# Mutational analysis of a minibinder against an Azospirillum carrier domain

The binding site on this carrier domain-containing protein, from an unclassified Azospirillum, posed a problem of mixed chemistry. Its helices presented leucine, valine and isoleucine side chains among serines and charges of both signs. A binder had to cover the nonpolar surface while accommodating polar groups, which are costly to remove from water unless they find new partners.

The target sequence, which may represent one domain of the protein, was: MAVIRQVEAAIRTALFDPDILVDEQTTAADVDGWDSLSHVRIILEIEKRLGISIDGSEASYVKTVGELVDLIGRILSRSGKVIQR

The starting design was a 63-residue minibinder: SEFIKFIFDILRSLPDMSEEELEETLEFFEKEIKENKDPFEIRYAAAAYELTKEELEKKKKAQ

Backbone model:
Amino acid sequence: MAVIRQVEAAIRTALFDPDILVDEQTTAADVDGWDSLSHVRIILEIEKRLGISIDGSEASYVKTVGELVDLIGRILSRSGKVIQR
Amino acid sequence: SEFIKFIFDILRSLPDMSEEELEETLEFFEKEIKENKDPFEIRYAAAAYELTKEELEKKKKAQ
């Protein structure tokens, strides 16, 4: 499954909203319920789903879903995994 | 921020903490919310407080 679809699934889980759709340009402001608390929940859910550890400082500064996908892709690449954006 | 990185390290450890450790963690974040001077760090400390409180309540309900 592409990284962006995994991010979308994590957002849906963290916000309890199965209808959320995201693309690379989506920001937290575009998504109802995405605030600092839920941002932390989203990051932790991604970590659980993908079996990775995301630097909390880097995660706190991403502006778009695309930037989050890029950050995750870099982590997965360091672990030798094949990545589909 | 090194502090936000530290917050996430704490949050990853919550499931493994005892009730006493969770209570100490709540006190730590409560102090940070009150005394920290960086609004960005305060927001993350407040989020961490809520997540820690959730974990403590979960452990109190478990047998």

All structures and changes in binding described here were predicted by computation, and none was measured.

In the starting model, the binder met the target mainly through helices 1 and 3. On helix 1, F8 lay against target V40, I43 and G56, while R12 paired with target E47. On helix 3, F40 and Y44 met target S60, the residues A47, E50 and L51 gathered around target L37, and E54 paired with target R41. Each variant was made from the best design so far, called the parent, and compared with it. All mutations were in the binder.

## E2→P

Given E2→P, the variant was expected to roughly equal the parent in binding the target. Position 2 lay at the start of helix 1, where neither glutamate nor proline made lasting contact with the target. Proline is often tolerated in the first turn of a helix, which may explain the neutral result. Binder L11 gained a contact with target L44, without evident benefit, and the parent was retained.

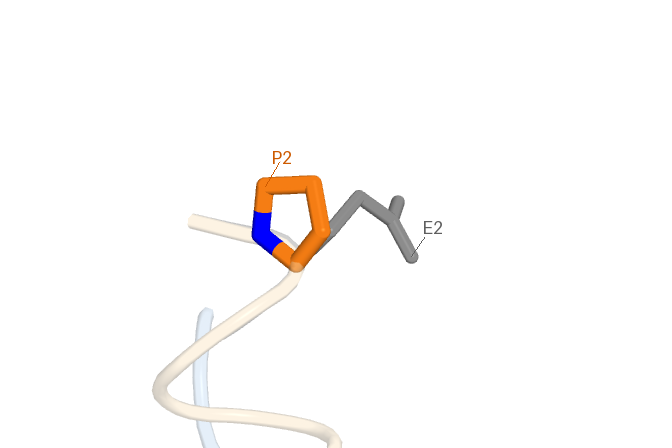
E2→P, with the old side chain in gray and the new one in orange; target residues, blue in the close-ups, were too distant to be drawn here. The close-ups each come from a single predicted structure, whose polar contacts are dashed; the discussion ignores those that don't recur across predictions.

## Y44→Q

The complex between the target and the Y44→Q variant was predicted to be far less tight than the parent complex. On helix 3, the tyrosine had rested against target V40 and S60, which glutamine only grazed. Binder I4 also lost its contact with target S60, although K5 gained one with target D55. A flexible amide probably could not replace the broad face of the ring, and Y44 was kept.

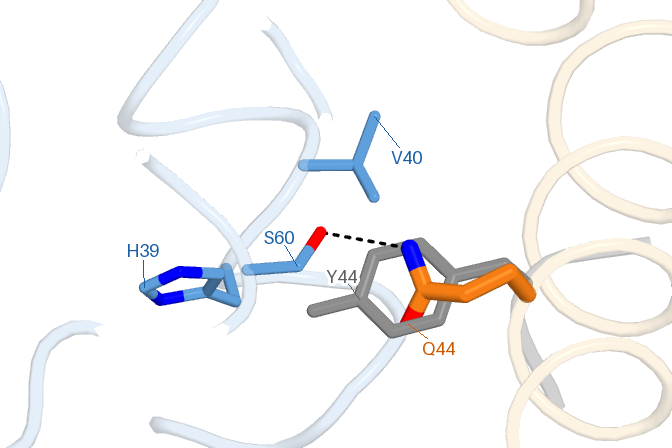
Y44→Q beside target H39, V40 and S60.

## L51→I

In predicted binding, the L51→I variant outperformed the parent. Both side chains sat against target L37, V40 and R41 from helix 3, but binder F8 and L11, on helix 1, now also reached target L44. Isoleucine branches closer to the backbone than leucine, and its shape may have let the nonpolar surfaces settle together more closely. This variant became the parent.

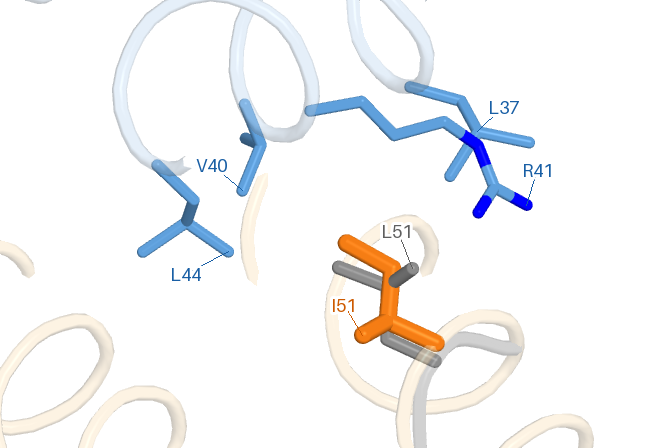
L51→I with target L37, V40, R41 and L44.

## E50→R

With E50→R, the variant was expected to fall short of the parent in binding the target. Both residues leaned on target L37 from helix 3, so the contacts did not explain the loss. Reversing the charge on a helix that faced target R41 may have been electrostatically unfavorable. The mutation was not carried forward.

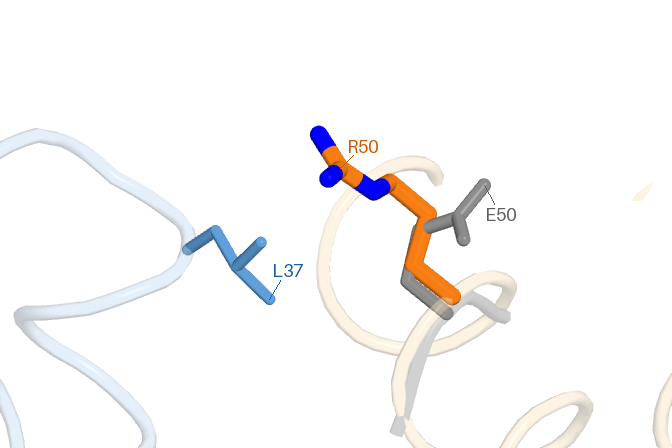
E50→R next to target L37.

## K5→S

The K5→S variant was predicted to form a tighter complex with the target than the parent did. On helix 1, lysine had lain against target D55 without forming a salt bridge. Serine instead made hydrogen bonds to that aspartate and to the backbone of target S57. A short hydroxyl side chain plausibly suited this polar edge because it gave up less freedom of motion on binding. S5 joined I51 in the new parent.

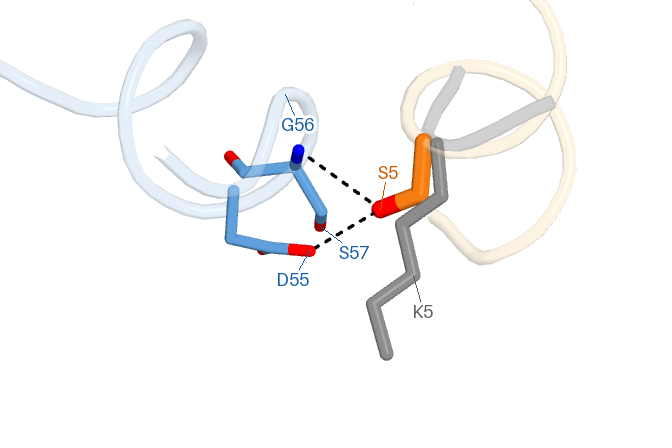
K5→S with target D55, G56 and S57.

## R43→A

The R43→A variant's computed binding was similar to the parent's. Arginine on helix 3 had rested against target S36, which alanine scarcely reached. Removing most of the side chain made little difference, suggesting that this contact contributed little net binding energy. The parent stayed unchanged.

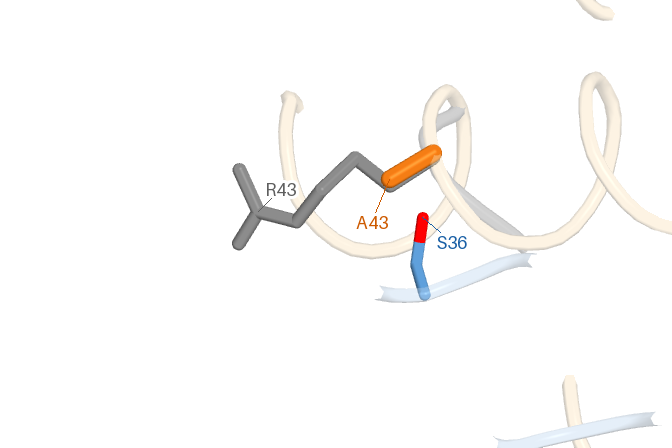
R43→A near target S36.

## Y44→R

Given Y44→R, the variant was expected to fall far short of the parent in binding. Arginine kept contact with target V40 and formed hydrogen bonds to target S36 and S60. Elsewhere, however, binder I4 parted from target S60, binder F40 parted from target Y61, and S5 lost its hydrogen bond to the target S57 backbone. The new polar bonds apparently did not compensate for the missing ring and the disturbance around it. Tyrosine was retained.

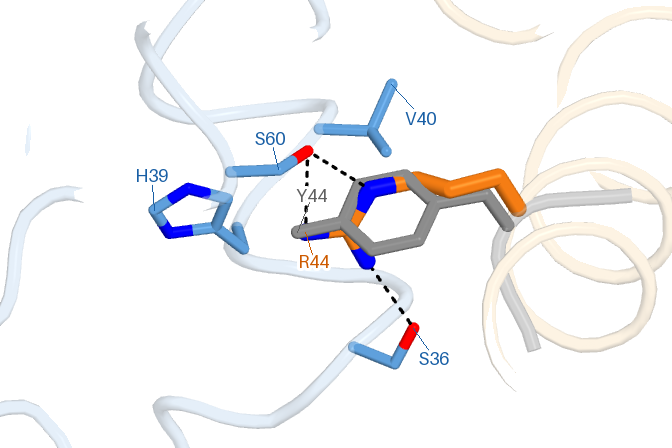
Y44→R among target S36, H39, V40 and S60.

## S13→Q

The modelled complex of the S13→Q variant was about as tight as that of the parent. Neither residue at this helix 1 position engaged the target consistently, so exchanging one neutral polar side chain for another probably left the interface undisturbed. The mutation was not adopted.

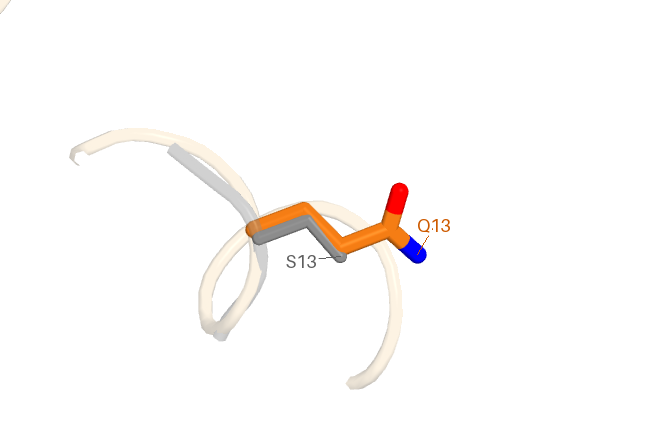
S13→Q, with no target residue near enough to be shown.

## F8→L

The F8→L variant's predicted binding was far weaker than the parent's. From helix 1, phenylalanine had covered target V40, I43, L44 and G56, where the glycine's lack of a side chain could leave room for a flat ring. The leucine variant could not be placed reliably on the target, so its contacts were unknown. Hydrophobicity alone appeared insufficient without the ring's size or shape, and F8 was kept.

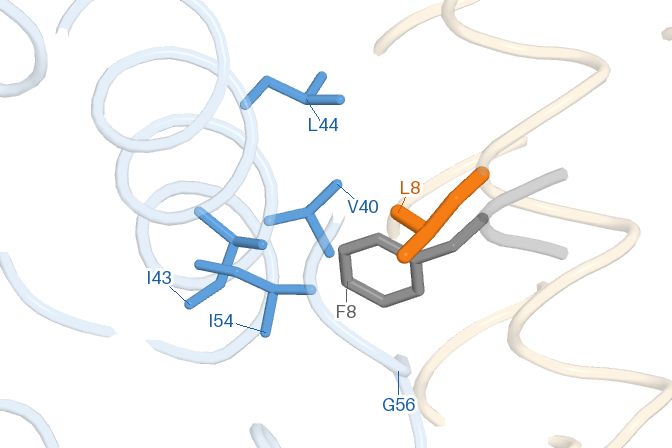
F8→L with target V40, I43, L44, I54 and G56.

## Y44→E

With Y44→E, the variant was expected to bind far more weakly than the parent. Glutamate only brushed target V40 and S60, which the tyrosine had covered. Binder I4 again lost target S60, and S5 lost its bond to the target S57 backbone. Neutral, positive and negative replacements had now all fared poorly, pointing to loss of the ring more than to any one charge. The parent was retained.

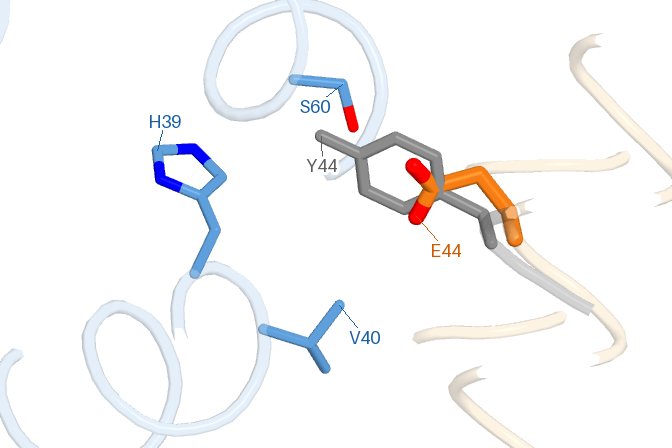
Y44→E beside target H39, V40 and S60.

## E2→P and F40→H

The complex between the target and the variant carrying E2→P and F40→H was predicted to be tighter than the parent complex. On helix 3, histidine preserved the phenylalanine's contacts with target S60 and Y61 and added a hydrogen bond to that serine. Position 2 remained out of regular contact with the target.

A ring able to form hydrogen bonds seemed the likelier source of the gain, since E2→P alone had been neutral in the starting design. However, F40→H was not tested alone, so a contribution from proline could not be excluded. Both mutations entered the parent, alongside S5 and I51.

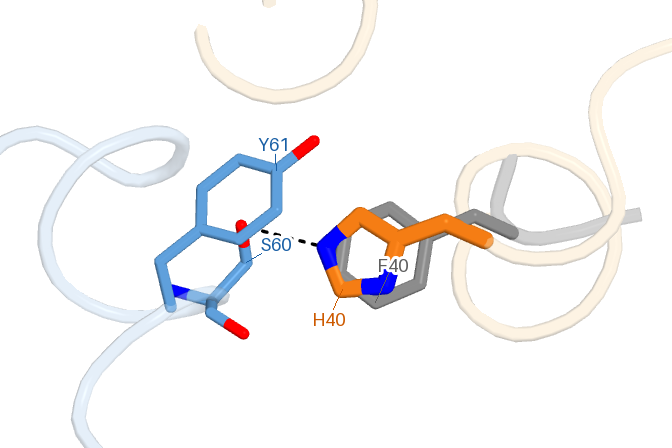
F40→H with target S60 and Y61.

## I51→N

In computed binding, the I51→N variant underperformed the parent by a wide margin. Isoleucine had fitted against target L37, V40 and R41. Asparagine still met target L37 and formed a hydrogen bond to target R41, but it lost target V40. Binder L11 also shifted from target L44 to V40, and binder A47 gained a contact with target S36. The amide probably covered this nonpolar patch less well than either leucine or isoleucine, and I51 was kept.

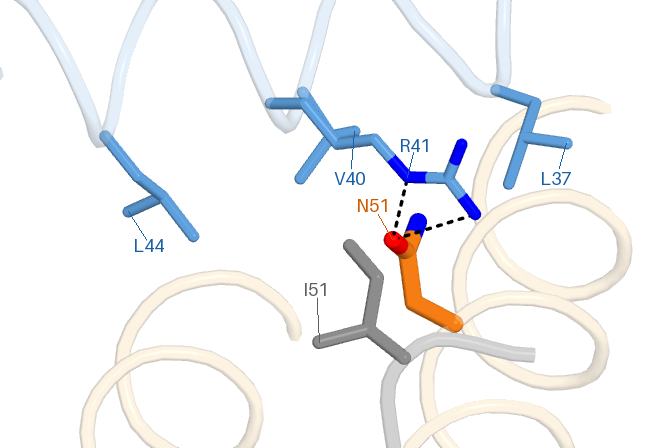
I51→N with target L37, V40, R41 and L44.

## F8→Q and Y44→S

Given F8→Q and Y44→S together, the variant was expected to fall well short of the parent in binding, with a large loss. In the parent, F8 had contacted target V40, I43, L44 and G56, while Y44 had contacted target H39, V40 and S60. With both rings replaced by polar groups, no dependable bound arrangement emerged. The loss agreed with earlier results at both positions but could not be divided between the mutations. Neither was carried forward.

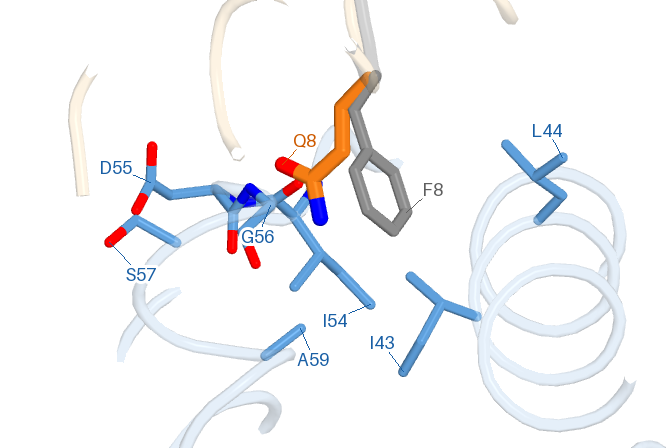
F8→Q, with the variant laid onto the parent's pose, near target I43, L44, I54, D55, G56, S57 and A59.

## E54→D

The E54→D variant was predicted to hold the target about as tightly as the parent did. Aspartate on helix 3 maintained the salt bridge that glutamate had made with target R41. The long, flexible arginine could presumably accommodate the shorter acid. The parent kept E54.

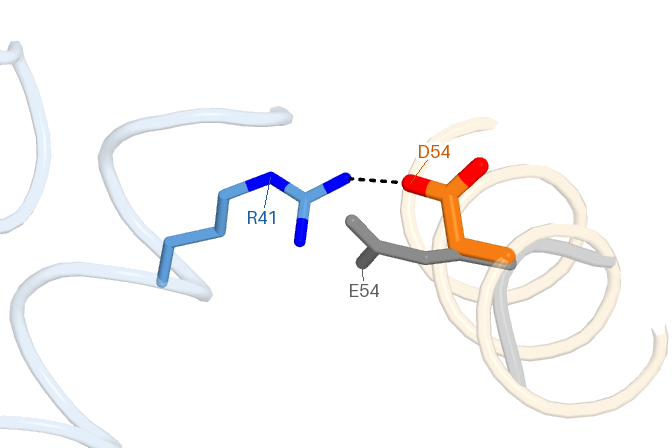
E54→D opposite target R41.

## R12→M

The R12→M variant's modelled binding lagged far behind the parent's. From helix 1, arginine had formed a salt bridge with target E47 and a hydrogen bond to the backbone of target I54. Methionine made only glancing contact with target L44 and E47. Although long and flexible, it has neither a charge nor a side-chain hydrogen bond donor, which probably accounted for the loss. R12 was retained.

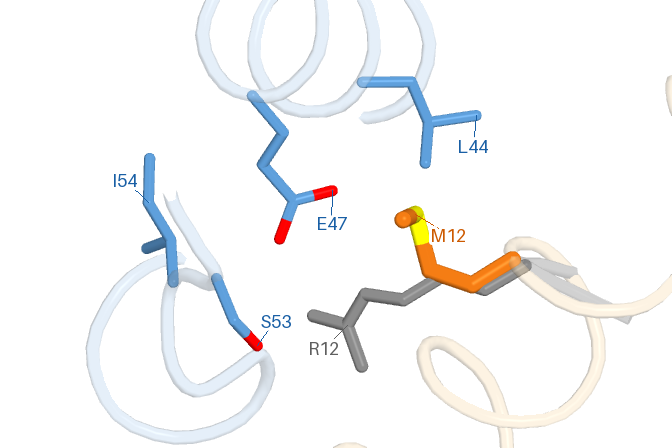
R12→M with target L44, E47, S53 and I54.

## F8→N

With F8→N, the variant was expected to bind far less well than the parent. Its position on the target was too uncertain to show what replaced the ring's contacts with target V40, I43, L44 and G56. As with leucine, a smaller, nonaromatic side chain probably failed to cover the patch, and asparagine's polarity may have added to the cost. The parent was unchanged.

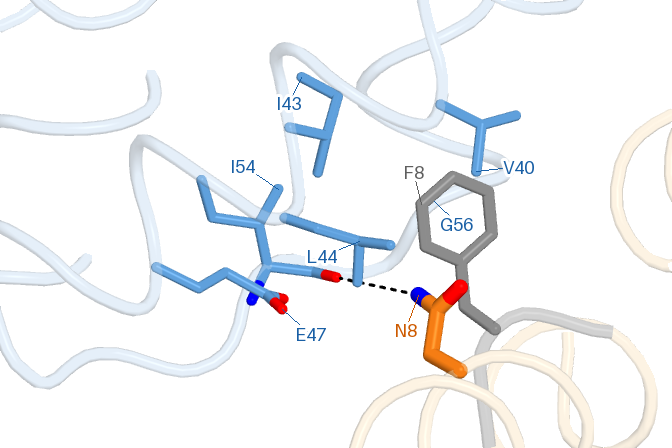
F8→N with target V40, I43, L44, E47, I54 and G56.

## The final design and the preferences of the site

The best design overall carried E2→P, K5→S, F40→H and L51→I. It was predicted to bind far better than the starting design, and its interface was modelled with confidence.

Its sequence was: SPFISFIFDILRSLPDMSEEELEETLEFFEKEIKENKDPHEIRYAAAAYEITKEELEKKKKAQ

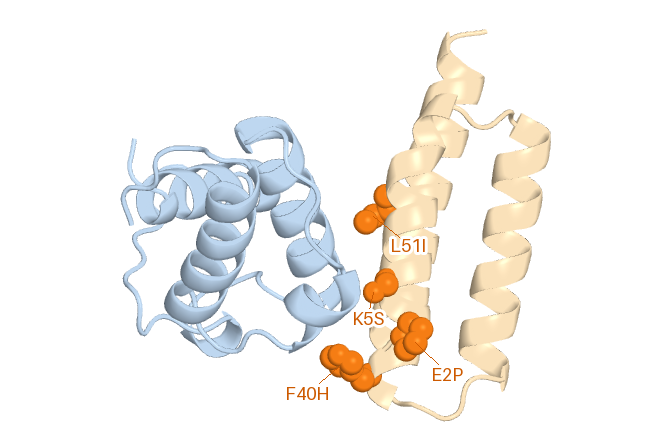
The whole final complex, with the target in pale blue, the binder in pale orange and the side chains that differ from the start as orange spheres.

The predictions favored an interface carried by binder positions 8, 12, 44 and 51. Phenylalanine at 8, tyrosine at 44 and isoleucine at 51 together covered target V40 and the surface around it, with isoleucine preferred over leucine at 51. Arginine at 12 supplied both a positive charge for target E47 and a hydrogen bond donor for the target I54 backbone.

At the polar margins, the predictions favored serine at binder position 5, facing target D55, and histidine at 40, facing target S60 and Y61, although the histidine was tested only together with P2. Either acid served at binder position 54 opposite target R41, and the single changes at binder positions 2, 13 and 43 made little difference. The predictions argued against replacing the rings at 8 and 44 with nonaromatic side chains, removing the charge at 12, introducing arginine at 50 or making 51 polar. New hydrogen bonds accompanied better predicted binding where the nonpolar core stayed intact, but they did not rescue variants that gave up part of it.